The target is ribonuclease H from Actinomycetota.

Target sequence: MSVLCSDLCDAECVTTVVYTDGACSGNPGPGGWAWAVVDGGFASGGEAHSTNQRMEIMAAFEAVKSHSGPLEVVSDSTYVVHCFRDRWHDGWKRRGWKNSQRKPVANRDLWEPFIDLVLSRGDVTFRWVKGHAGDPMNDLVDRLAVEAATTQREASGSERPTNLGPADTFGTGESAQGIVDDSRAYPDDDQLSLF

Starting nanobody, numbered sequentially along the chain: QVQLVESGGGLVQPRGSLRLSCAASGFTSSILNMSWYRQAPGKEREMVSTIILFNNRTNYSDSVKGRFTISRDNAKNTVYLHMNSLKPEDTAVYYCNALRRSGNPWGQGTQVTVSS

The two are predicted to dock like this:
């Protein structure tokens, strides 16, 4: 059901902004996923054996499952964000879940139900954020995902947690801002396998 | 270029002790956790222990819990694995791994051999 925002007396038209992130030690290895709502709650969980790409999907999927109404998912994962921005899912479904190289789409078991949910909703959008660029919400979900990956404990709350520890302390002199490693962009050998 | 250099491996008697070191250098972005993995011949690589660098929380696989301790020296950008009560089953190549937002570099490994 759709109504005009100007016809409502409450906040029904307000878009919820949720940040998501995944982490995986070893990769493959122990994984963690997390989401956190701007001015709202959070959730995180672990998976004993996973990959970074799977945890990124899982974080976004859990966020969408946990919220109704208009939702903006903010992620530093180009894998997740570009799937929807560039409509990779259309090609996957048209080709029976095969990529452009006629190989099975990786992580279909997570992608298919996630994509189906997003498309059935129609009110979920995705925005990319540059990781570790000083965005406090991206930093928060990153730490939540790493904590979950390491401890393998689920966590949730109606308010985002505080005091996840000090800033990174290993090796002094390293700048948390300024120098950005862009290896999170698609590797050339993996781009064709994504769509 | 991030580099991880493991050292401290060797041949040790059962019930003996050994300390492994992993020195990190060349990193341009924060390292979020540091882990030890091991791989015995014919087996898959498995996690041994992990330390979160921003809050020092740790985790251990069940097979080493109570025998191994992970620790860090921030001044040297080094993580240690203190291995006690060693068993022949602990024989493996031990690898250091760093979790960064921009990748998961691995060291070259150090051999630990516990004589039977």
């Amino acid at each position: 059901m759709s109504v005009l925002c100007s016809d409502l007396c409450d906040a029904e038209c307000v878009t919820t902004v949720v940040y998501t992130d995944g982490a995986c030690s070893g990769n493959p290895g122990p994984g963690g996923w997390a989401w956190a709502v701007v001015d709202g709650g959070f959730a995180s969980g672990g998976e004993a054996h996973s990959t970074n790409q799977r945890m990124e999907i899982m974080a976004a999927f859990e966020a969408v499952k946990s919220h109704s109404g208009p939702l903006e998912v903010v992620s530093d994962s180009t894998y997740v964000v570009h799937c929807f921005r560039d409509r990779w899912h259309d090609g996957w479904k048209r080709r029976g879940w095969k990529n452009s190289q006629r190989k099975p789409v990786a992580n279909r078991d997570l992608w298919e139900p996630f994509i189906d949910l997003v498309l059935s909703r129609g009110d979920v959008t995705f925005r990319w954020v540059k990781g570790h660029a000083g965005d406090p919400m991206n930093d928060l979900v990153d730490r939540l995902a790493v904590e979950a990956a390491t401890t393998q404990r689920e966590a949730s709350g109606s308010e985002r947690p505080t005091n996840l520890g000090p800033a990174d302390t290993f090796g002094t002199g390293e700048s948390a801002q300024g120098i950005v490693d862009d290896s999170r962009a698609y590797p050339d050998d993996d781009q064709l396998s994504l769509f | 270029q991030v580099q991880l250099v493991e050292s401290g491996g060797g041949l040790v008697q059962p019930r003996g002790s050994l300390r492994l070191s992993c020195a990190a250098s060349g990193f341009t972005s924060s390292i979020l956790n540091m882990s030890w993995y091991r791989q015995a011949p014919g087996k898959e690589r498995e996690m041994v222990s992990t330390i979160i660098l921003f809050n020092n929380r740790t985790n251990y696989s069940d097979s080493v819990k109570g025998r191994f301790t992970i620790s860090r020296d921030n001044a040297k950008n080094t993580v240690y694995l203190h291995m006690n009560s060693l068993k022949p089953e602990d024989t493996a190549v031990y690898y250091c791994n760093a979790l960064r937002r921009s990748g998961n570099p691995w060291g070259q490994g150090t051999q630990v051999t516990v004589s039977s």

All structures and binding outcomes here are computer predictions, not measurements.

## Step 1: Positions 50, 59 and 99

T50V+N59H+L99V appeared to hurt predicted binding badly. In the starting design, binder T50 and N59 in CDR2 lay against target T150, with N59 hydrogen-bonding to its backbone, while L99 in CDR3 touched target C24 and V146. The variant had no reliable pose, and the damage could not be assigned to one mutation. The starting design remained the incumbent, the best design so far.

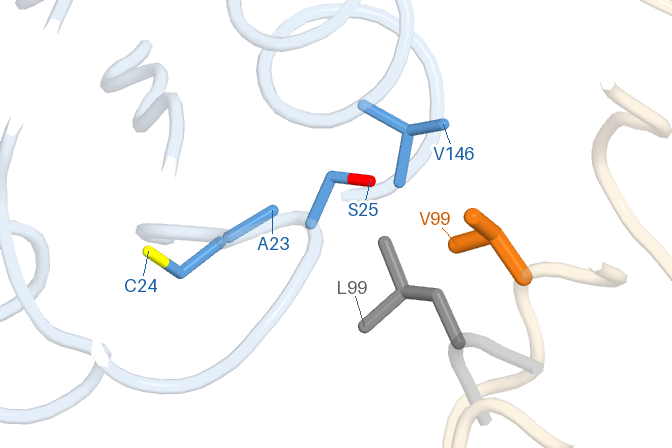
L99V near target A23, C24, S25 and V146, with the old side chain gray, the new one orange and target residues blue. The close-ups each come from a single predicted structure, whose polar contacts are dashed; the text goes by what most predictions agree on, which may be fewer bonds.

## Step 2: Position 54

The F54L variant's predicted binding fell far below the incumbent's, and it was discarded. Binder F54 in CDR2 had rested on R143 and V146 of a target helix; with leucine, the model could not place the binder confidently. Since both side chains are hydrophobic, the ring's size and flat face probably mattered.

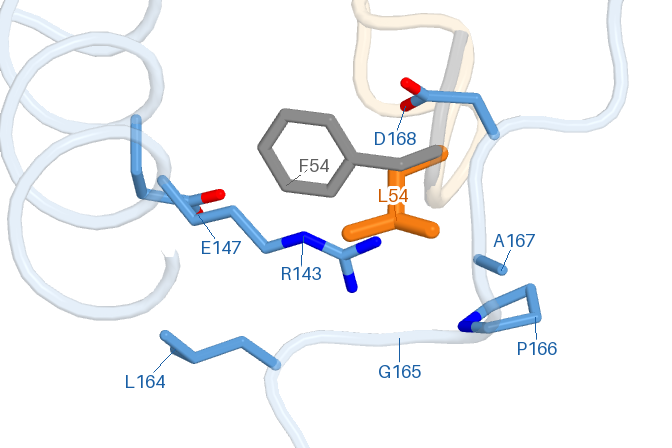
F54L laid onto the earlier pose, near target R143, E147 and L164 to D168.

## Step 3: Position 104

By the model's reckoning, N104S was a loss for binding, and it was dropped. Binder N104 in CDR3 had hydrogen-bonded to the backbone of target C24, whereas serine only grazed target C24 and G26. The shorter side chain, though still polar, apparently could not reach its partner.

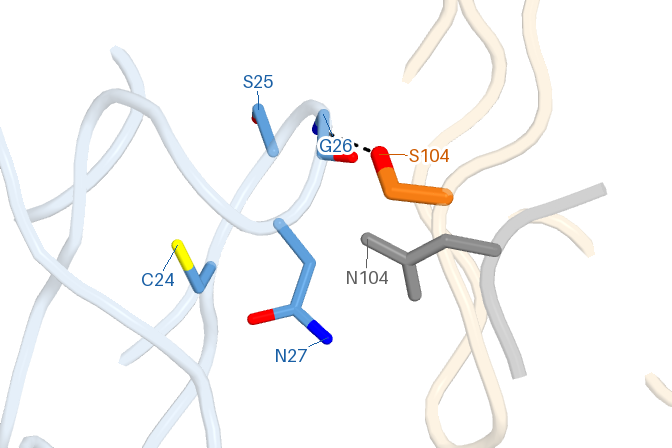
N104S beside target C24, S25, G26 and N27.

## Step 4: Positions 54, 57 and 101

With F54Y+R57L+R101Q, predicted binding held about steady, so the incumbent stayed. Binder Y54 kept an aromatic ring on target R143 and added a hydrogen bond to its backbone. In CDR2, L57 gave up a salt bridge to target E147 and leaned on T151. In CDR3, Q101 traded salt bridges with target D21, D76 and D142 for hydrogen bonds to H132 and D142.

Both arginines had also been close to positive target residues, R153 and R184. Relief of that repulsion, along with new backbone bonds to target G171, may have offset the lost bridges.

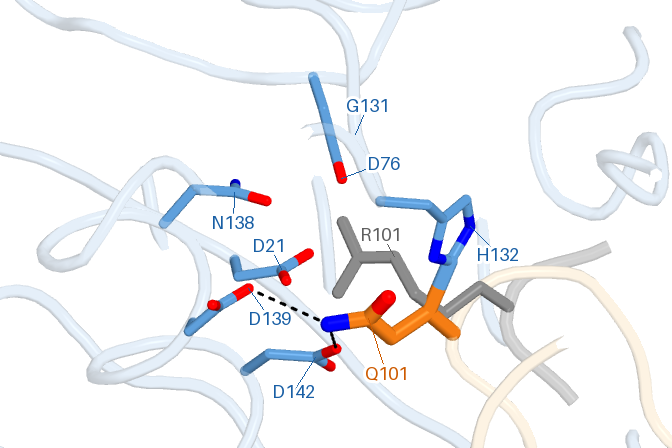
R101Q among target D21, D76, H132 and D142.

## Step 5: Positions 55, 99 and 101

N55I+L99I+R101W was a large loss for predicted binding and was set aside. Isoleucine could not reproduce the hydrogen bond from binder N55 in CDR2 to target E147, and tryptophan could not supply R101's charge. Position 99 also changed shape. No dependable pose emerged to separate these effects.

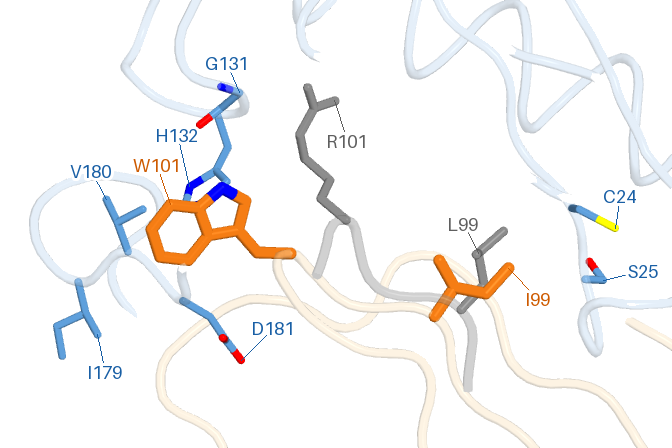
R101W and L99I laid onto the earlier pose, near target C24, S25, H132 and D181.

## Step 6: Positions 28, 32 and 104

For T28R+L32W+N104H, binding was expected to be weaker than the incumbent's, and the variant was not kept. In CDR1, binder T28 had been peripheral and R28 found no steady partner. W32 spread from leucine's contact with target V146 onto A23 to S25, A149 and T150. H104 bonded to the backbone of target S25 instead of C24.

The pose shifted, and binder N33, T50 and I52 lost contacts with target S25, T150 and E147, respectively. The bulky tryptophan may have gained its contacts at their expense.

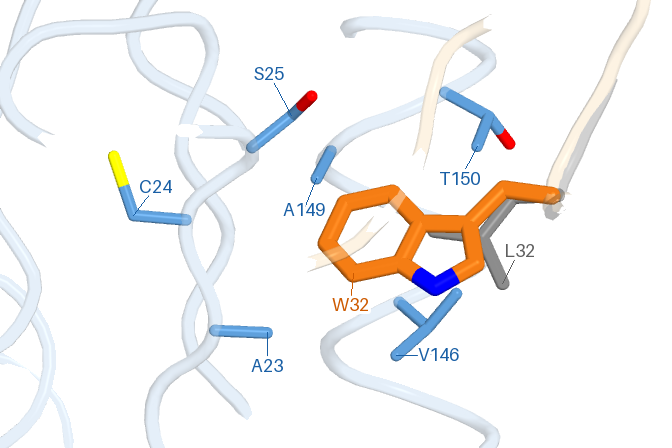
L32W near target A23 to S25, V146, A149 and T150, with the old binder laid onto the new pose.

## Step 7: Positions 97, 100 and 102

N97D+R100I+S102E seemed to damage predicted binding severely, leaving the incumbent in place. In CDR3, binder N97 had hydrogen-bonded to the backbone of target G26, while R100 and S102 engaged target D181. The mutations removed a positive charge and added two negative ones, plausibly a poor match for that aspartate, although no trustworthy pose was available to show it.

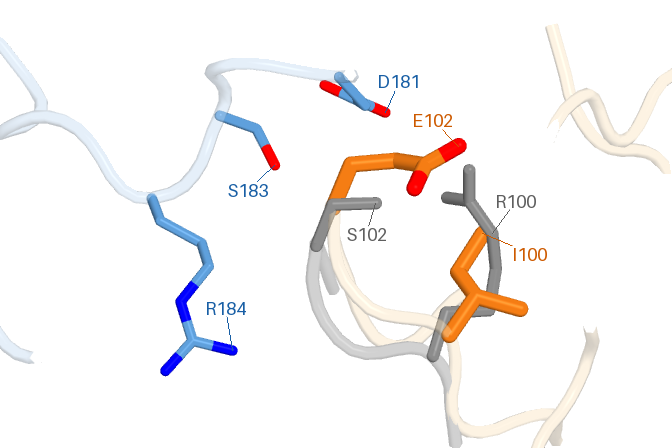
S102E and R100I laid onto the earlier pose, near target D181, S183 and R184.

## Step 8: Position 52

The I52R variant greatly underperformed the incumbent in predicted binding and was rejected. Binder I52 in CDR2 had nestled against target E147 and T150. Arginine might have paired with the glutamate, yet the model found no convincing pose. The site probably suited a compact hydrophobic group better than a long, charged one.

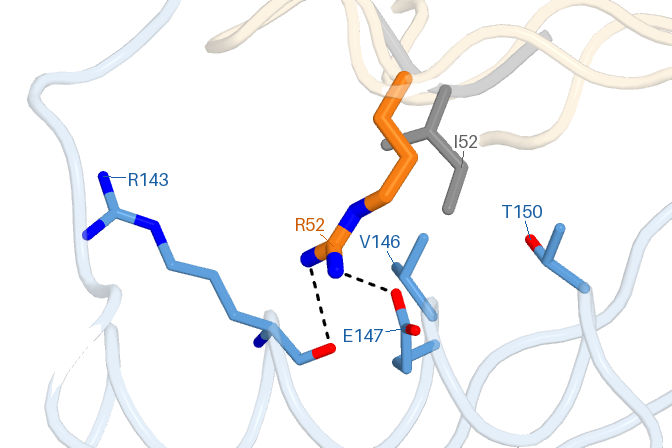
I52R beside target R143, V146, E147 and T150.

## Step 9: Positions 27, 28 and 101

In the model's view, F27M+T28I+R101L was a major loss for binding, and it went no further. Binder F27 in CDR1 had lain against target F170 and G171, while T28 made only glancing contact. Losing the aromatic ring, or putting leucine among R101's acidic partners, could each have been costly. The variant's pose was too uncertain to tell.

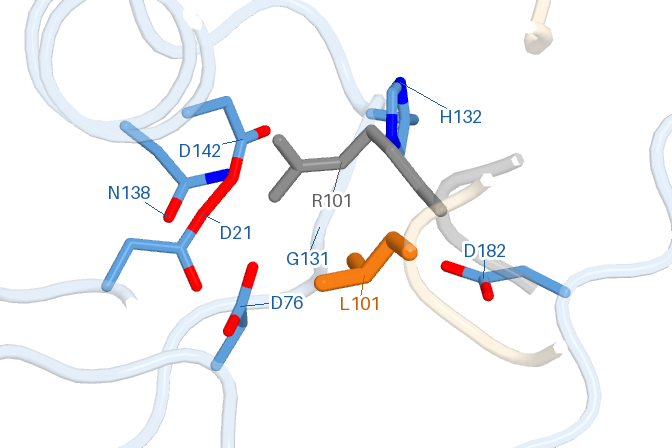
R101L among target D21, D76, H132 and D142.

## Step 10: Positions 29, 57 and 100

With S29A+R57H+R100I, predicted binding improved, and the variant became the incumbent. Binder position 29 in CDR1 stayed marginal, brushing target V180 instead of E174. H57 kept arginine's contact with target E147 but replaced the salt bridge with a hydrogen bond, perhaps easing repulsion from target R153.

I100 lost the bridge to target D181 and made no steady contact. That bridge was evidently dispensable here, which made R100I a less likely culprit in step 7. No mutation could be credited individually.

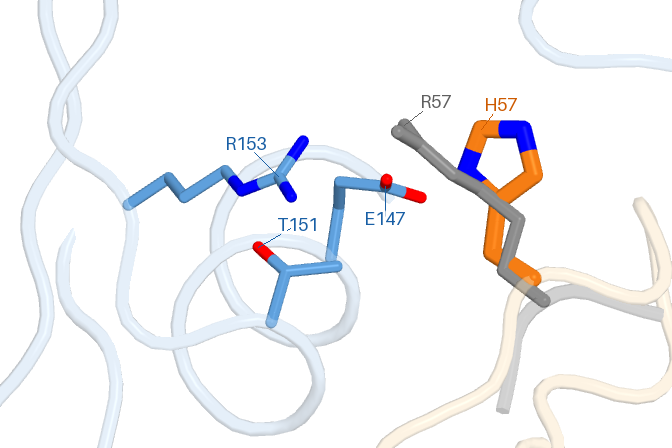
R57H beside target E147, T151 and R153.

## Step 11: Positions 33, 101 and 103

N33M+R101K+G103K was a gain for predicted binding, and all three mutations were carried forward. In CDR1, binder M33 exchanged hydrogen bonds with target S25 and T150 for packing against S25 and V146. R101 had by now lost its salt bridges; K101 kept its contact with target H132 without the close approach to R184. Position 103 had no steady contact before or after.

The pose shifted, and binder S35 and Y37 gained hydrogen bonds to target S25. The serine thus kept polar partners while methionine covered the valine, a possible source of the gain.

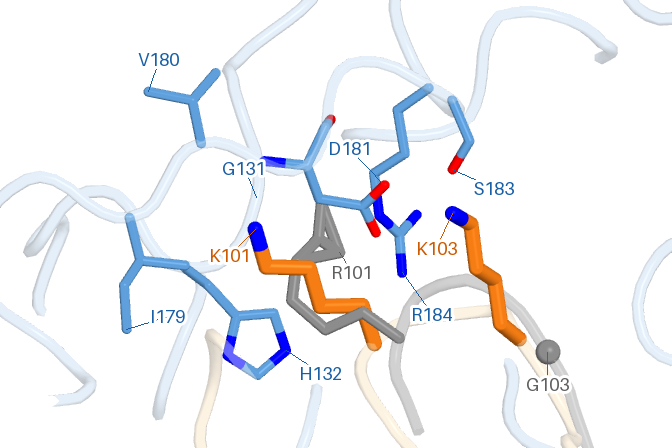
R101K and G103K near target G131, H132, D181 and R184.

## Step 12: Positions 35, 55 and 99

For S35G+N55D+L99V, expected binding was far weaker than the new incumbent's, so the variant was abandoned. Glycine removed the binder hydroxyl that bonded to target S25, and aspartate put a negative charge where N55 had bonded to target E147. Valine shortened a side chain that already only skimmed target A23, C24 and V146. Any of these might explain the lack of a reliable pose.

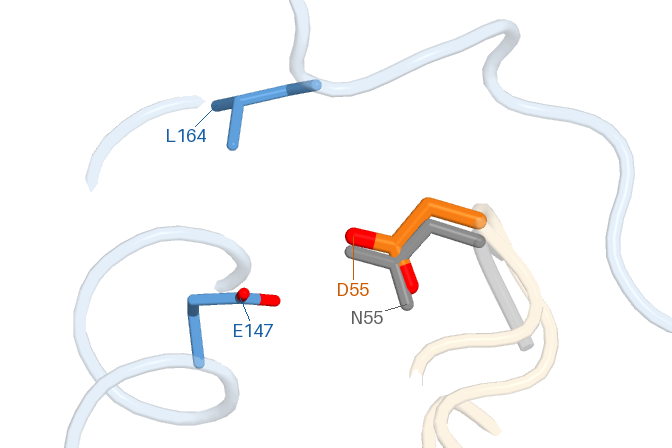
N55D near target E147 and L164.

## Step 13: Positions 30, 52 and 102

S30N+I52L+S102G appeared very harmful to predicted binding, and the incumbent stood. Binder N30 in CDR1 settled on target T169, which serine had only brushed. L52 kept isoleucine's contacts with target V146, E147 and T150, and G102 turned a faint contact with target N52 into a backbone hydrogen bond. The pose shifted, but these contacts did not explain the loss.

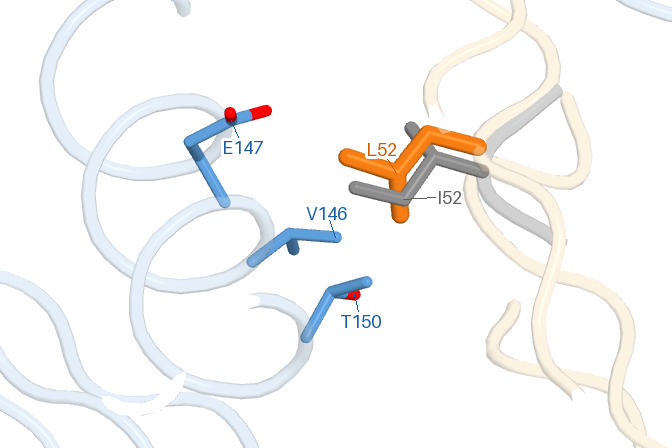
I52L beside target V146, E147 and T150.

## Step 14: Positions 32, 57 and 102

The L32Y+H57Y+S102Q variant trailed the incumbent by a wide margin in predicted binding and was not retained. Binder Y32 extended from target V146 to D142, R143 and T169, and Q102, unlike serine, hydrogen-bonded to target E56 and D76. Y57, however, left target E147 for T150 and T151. As in step 6, a larger residue at position 32 accompanied a shifted pose, and the added contacts may have come with a poorer overall fit.

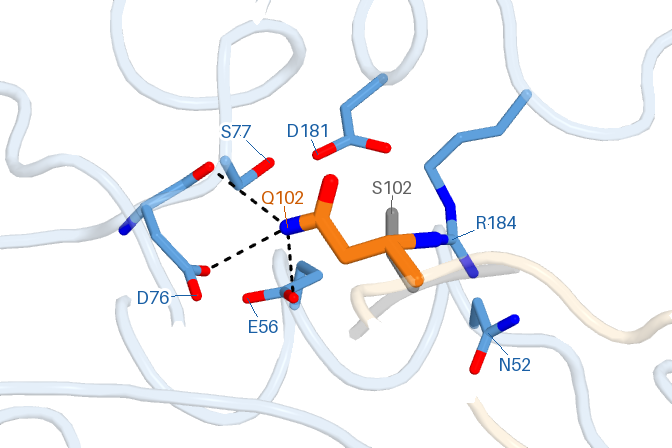
S102Q among target N52, E56, D76 and R184.

## Step 15: Position 99

As the model saw it, L99F was a gain for binding, and this variant became the incumbent. Where leucine had made only light contact, binder F99 sat firmly against target A23 and V146. Binder M33 also gained contact with target C24, and M34 and N74 with target F170. The larger ring probably filled space between the target's strand and helix. Because it came alone, this mutation could take the credit.

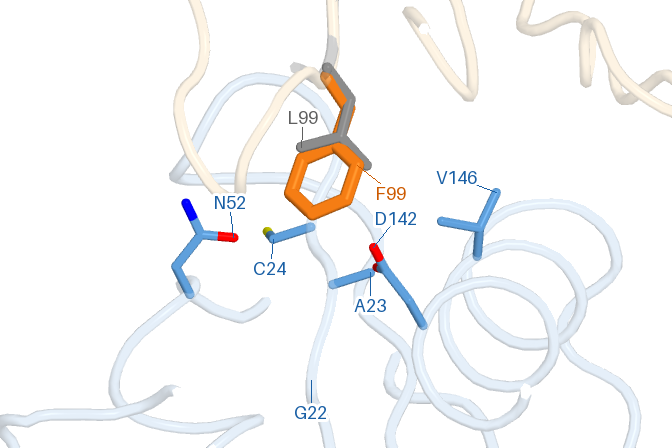
L99F near target G22, A23, C24 and V146.

## Step 16: Positions 31, 55 and 97

With I31F+N55G+N97Y, predicted binding weakened sharply, and the variant was dropped. Binder I31 in CDR1 had made a backbone hydrogen bond to target T169, while N55 and N97 had bonded to target E147 and G26. Removing both amides and adding two bulky rings offered several possible causes, which the uncertain pose left unresolved.

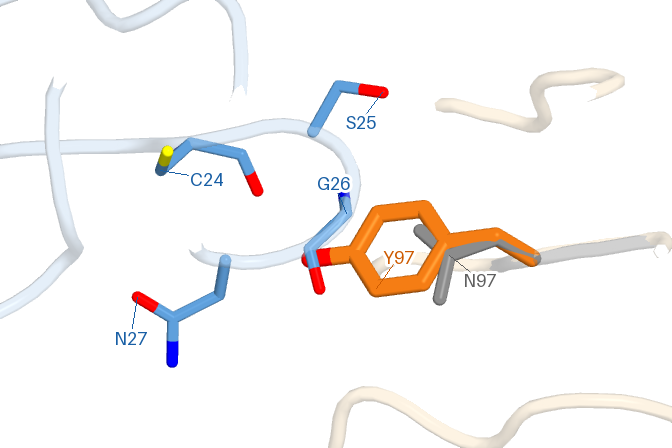
N97Y laid onto the earlier pose, near target C24, S25, G26 and N27.

## Step 17: Positions 32, 54 and 99

L32Y+F54L+F99L was a heavy loss for predicted binding and was discarded. Binder L32, F54 and F99 had all touched target V146, and changing them together left no credible pose. This agreed with the single mutations of steps 2 and 15, which favored phenylalanine over leucine at both 54 and 99.

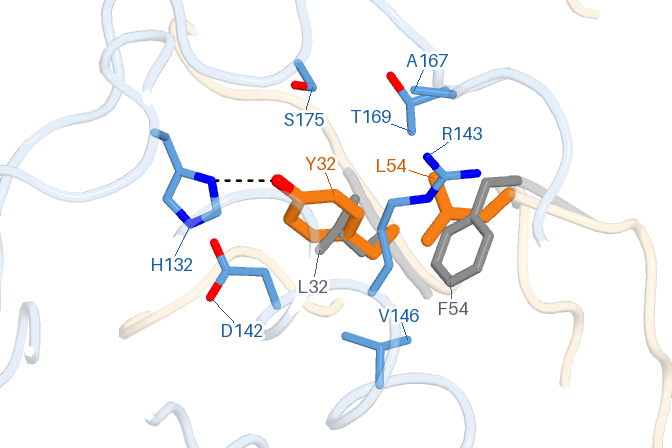
F54L and L32Y near target D142, R143, V146 and T169.

## Step 18: Positions 54, 99 and 104

For F54H+F99V+N104K, binding was expected to be much weaker than the incumbent's, and the variant was rejected. Smaller side chains replaced both binder phenylalanines around target V146, and lysine replaced the amide that had bonded to target C24 and N52. The model could not settle on a pose, but earlier single mutations suggested that all three positions were sensitive.

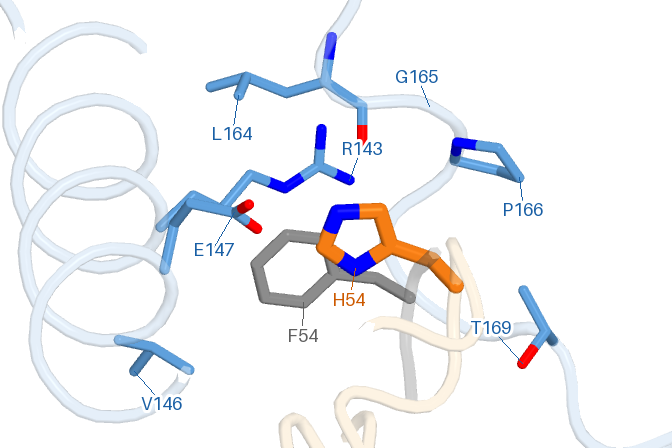
F54H near target R143, V146, E147 and L164 to P166.

## What the target favored

The best design came from step 15 and carried S29A+N33M+R57H+L99F+R100I+R101K+G103K. Its predicted binding was far better than the starting design's, with a confidently modelled interface.

Final sequence: QVQLVESGGGLVQPRGSLRLSCAASGFTASILMMSWYRQAPGKEREMVSTIILFNNHTNYSDSVKGRFTISRDNAKNTVYLHMNSLKPEDTAVYYCNAFIKSKNPWGQGTQVTVSS

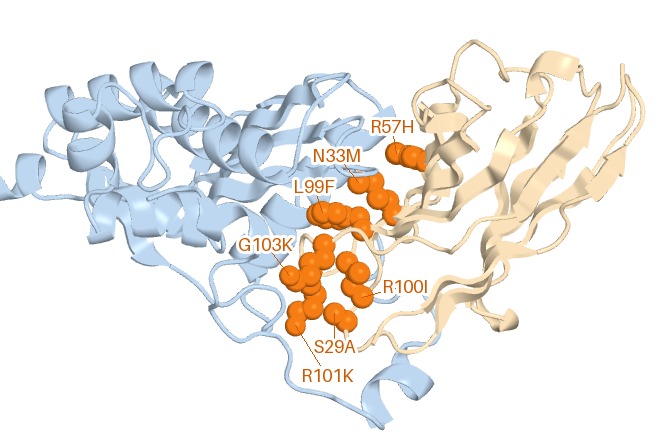
The final complex, with the target pale blue, the binder pale orange and side chains that differ from the start as orange spheres.

The predictions favored a hydrophobic cluster around target V146, formed by binder L32, M33, I52, F54 and F99. Single mutations supported a large aromatic ring at 54 and 99, and isoleucine over arginine at 52. Target F170 provided another packing site, surrounded by binder A24, F27, M34, L53, N74 and N77, though none of these was varied alone.

Around these patches, the model favored largely uncharged hydrogen-bonding groups: binder S35, Y37, N97 and N104 along target C24 to G26, N55 and H57 at target E147, and N59 at target T150. Of these, the amide at 104 had the most direct support. The original salt bridges from binder 57, 100 and 101 proved dispensable.

The predictions argued against leucine at binder 54, arginine at 52 and serine at 104. Less firmly, since these changes came only in combinations, they also disfavored valine or isoleucine at 99, bulky rings at 32, and replacing N55 or N97.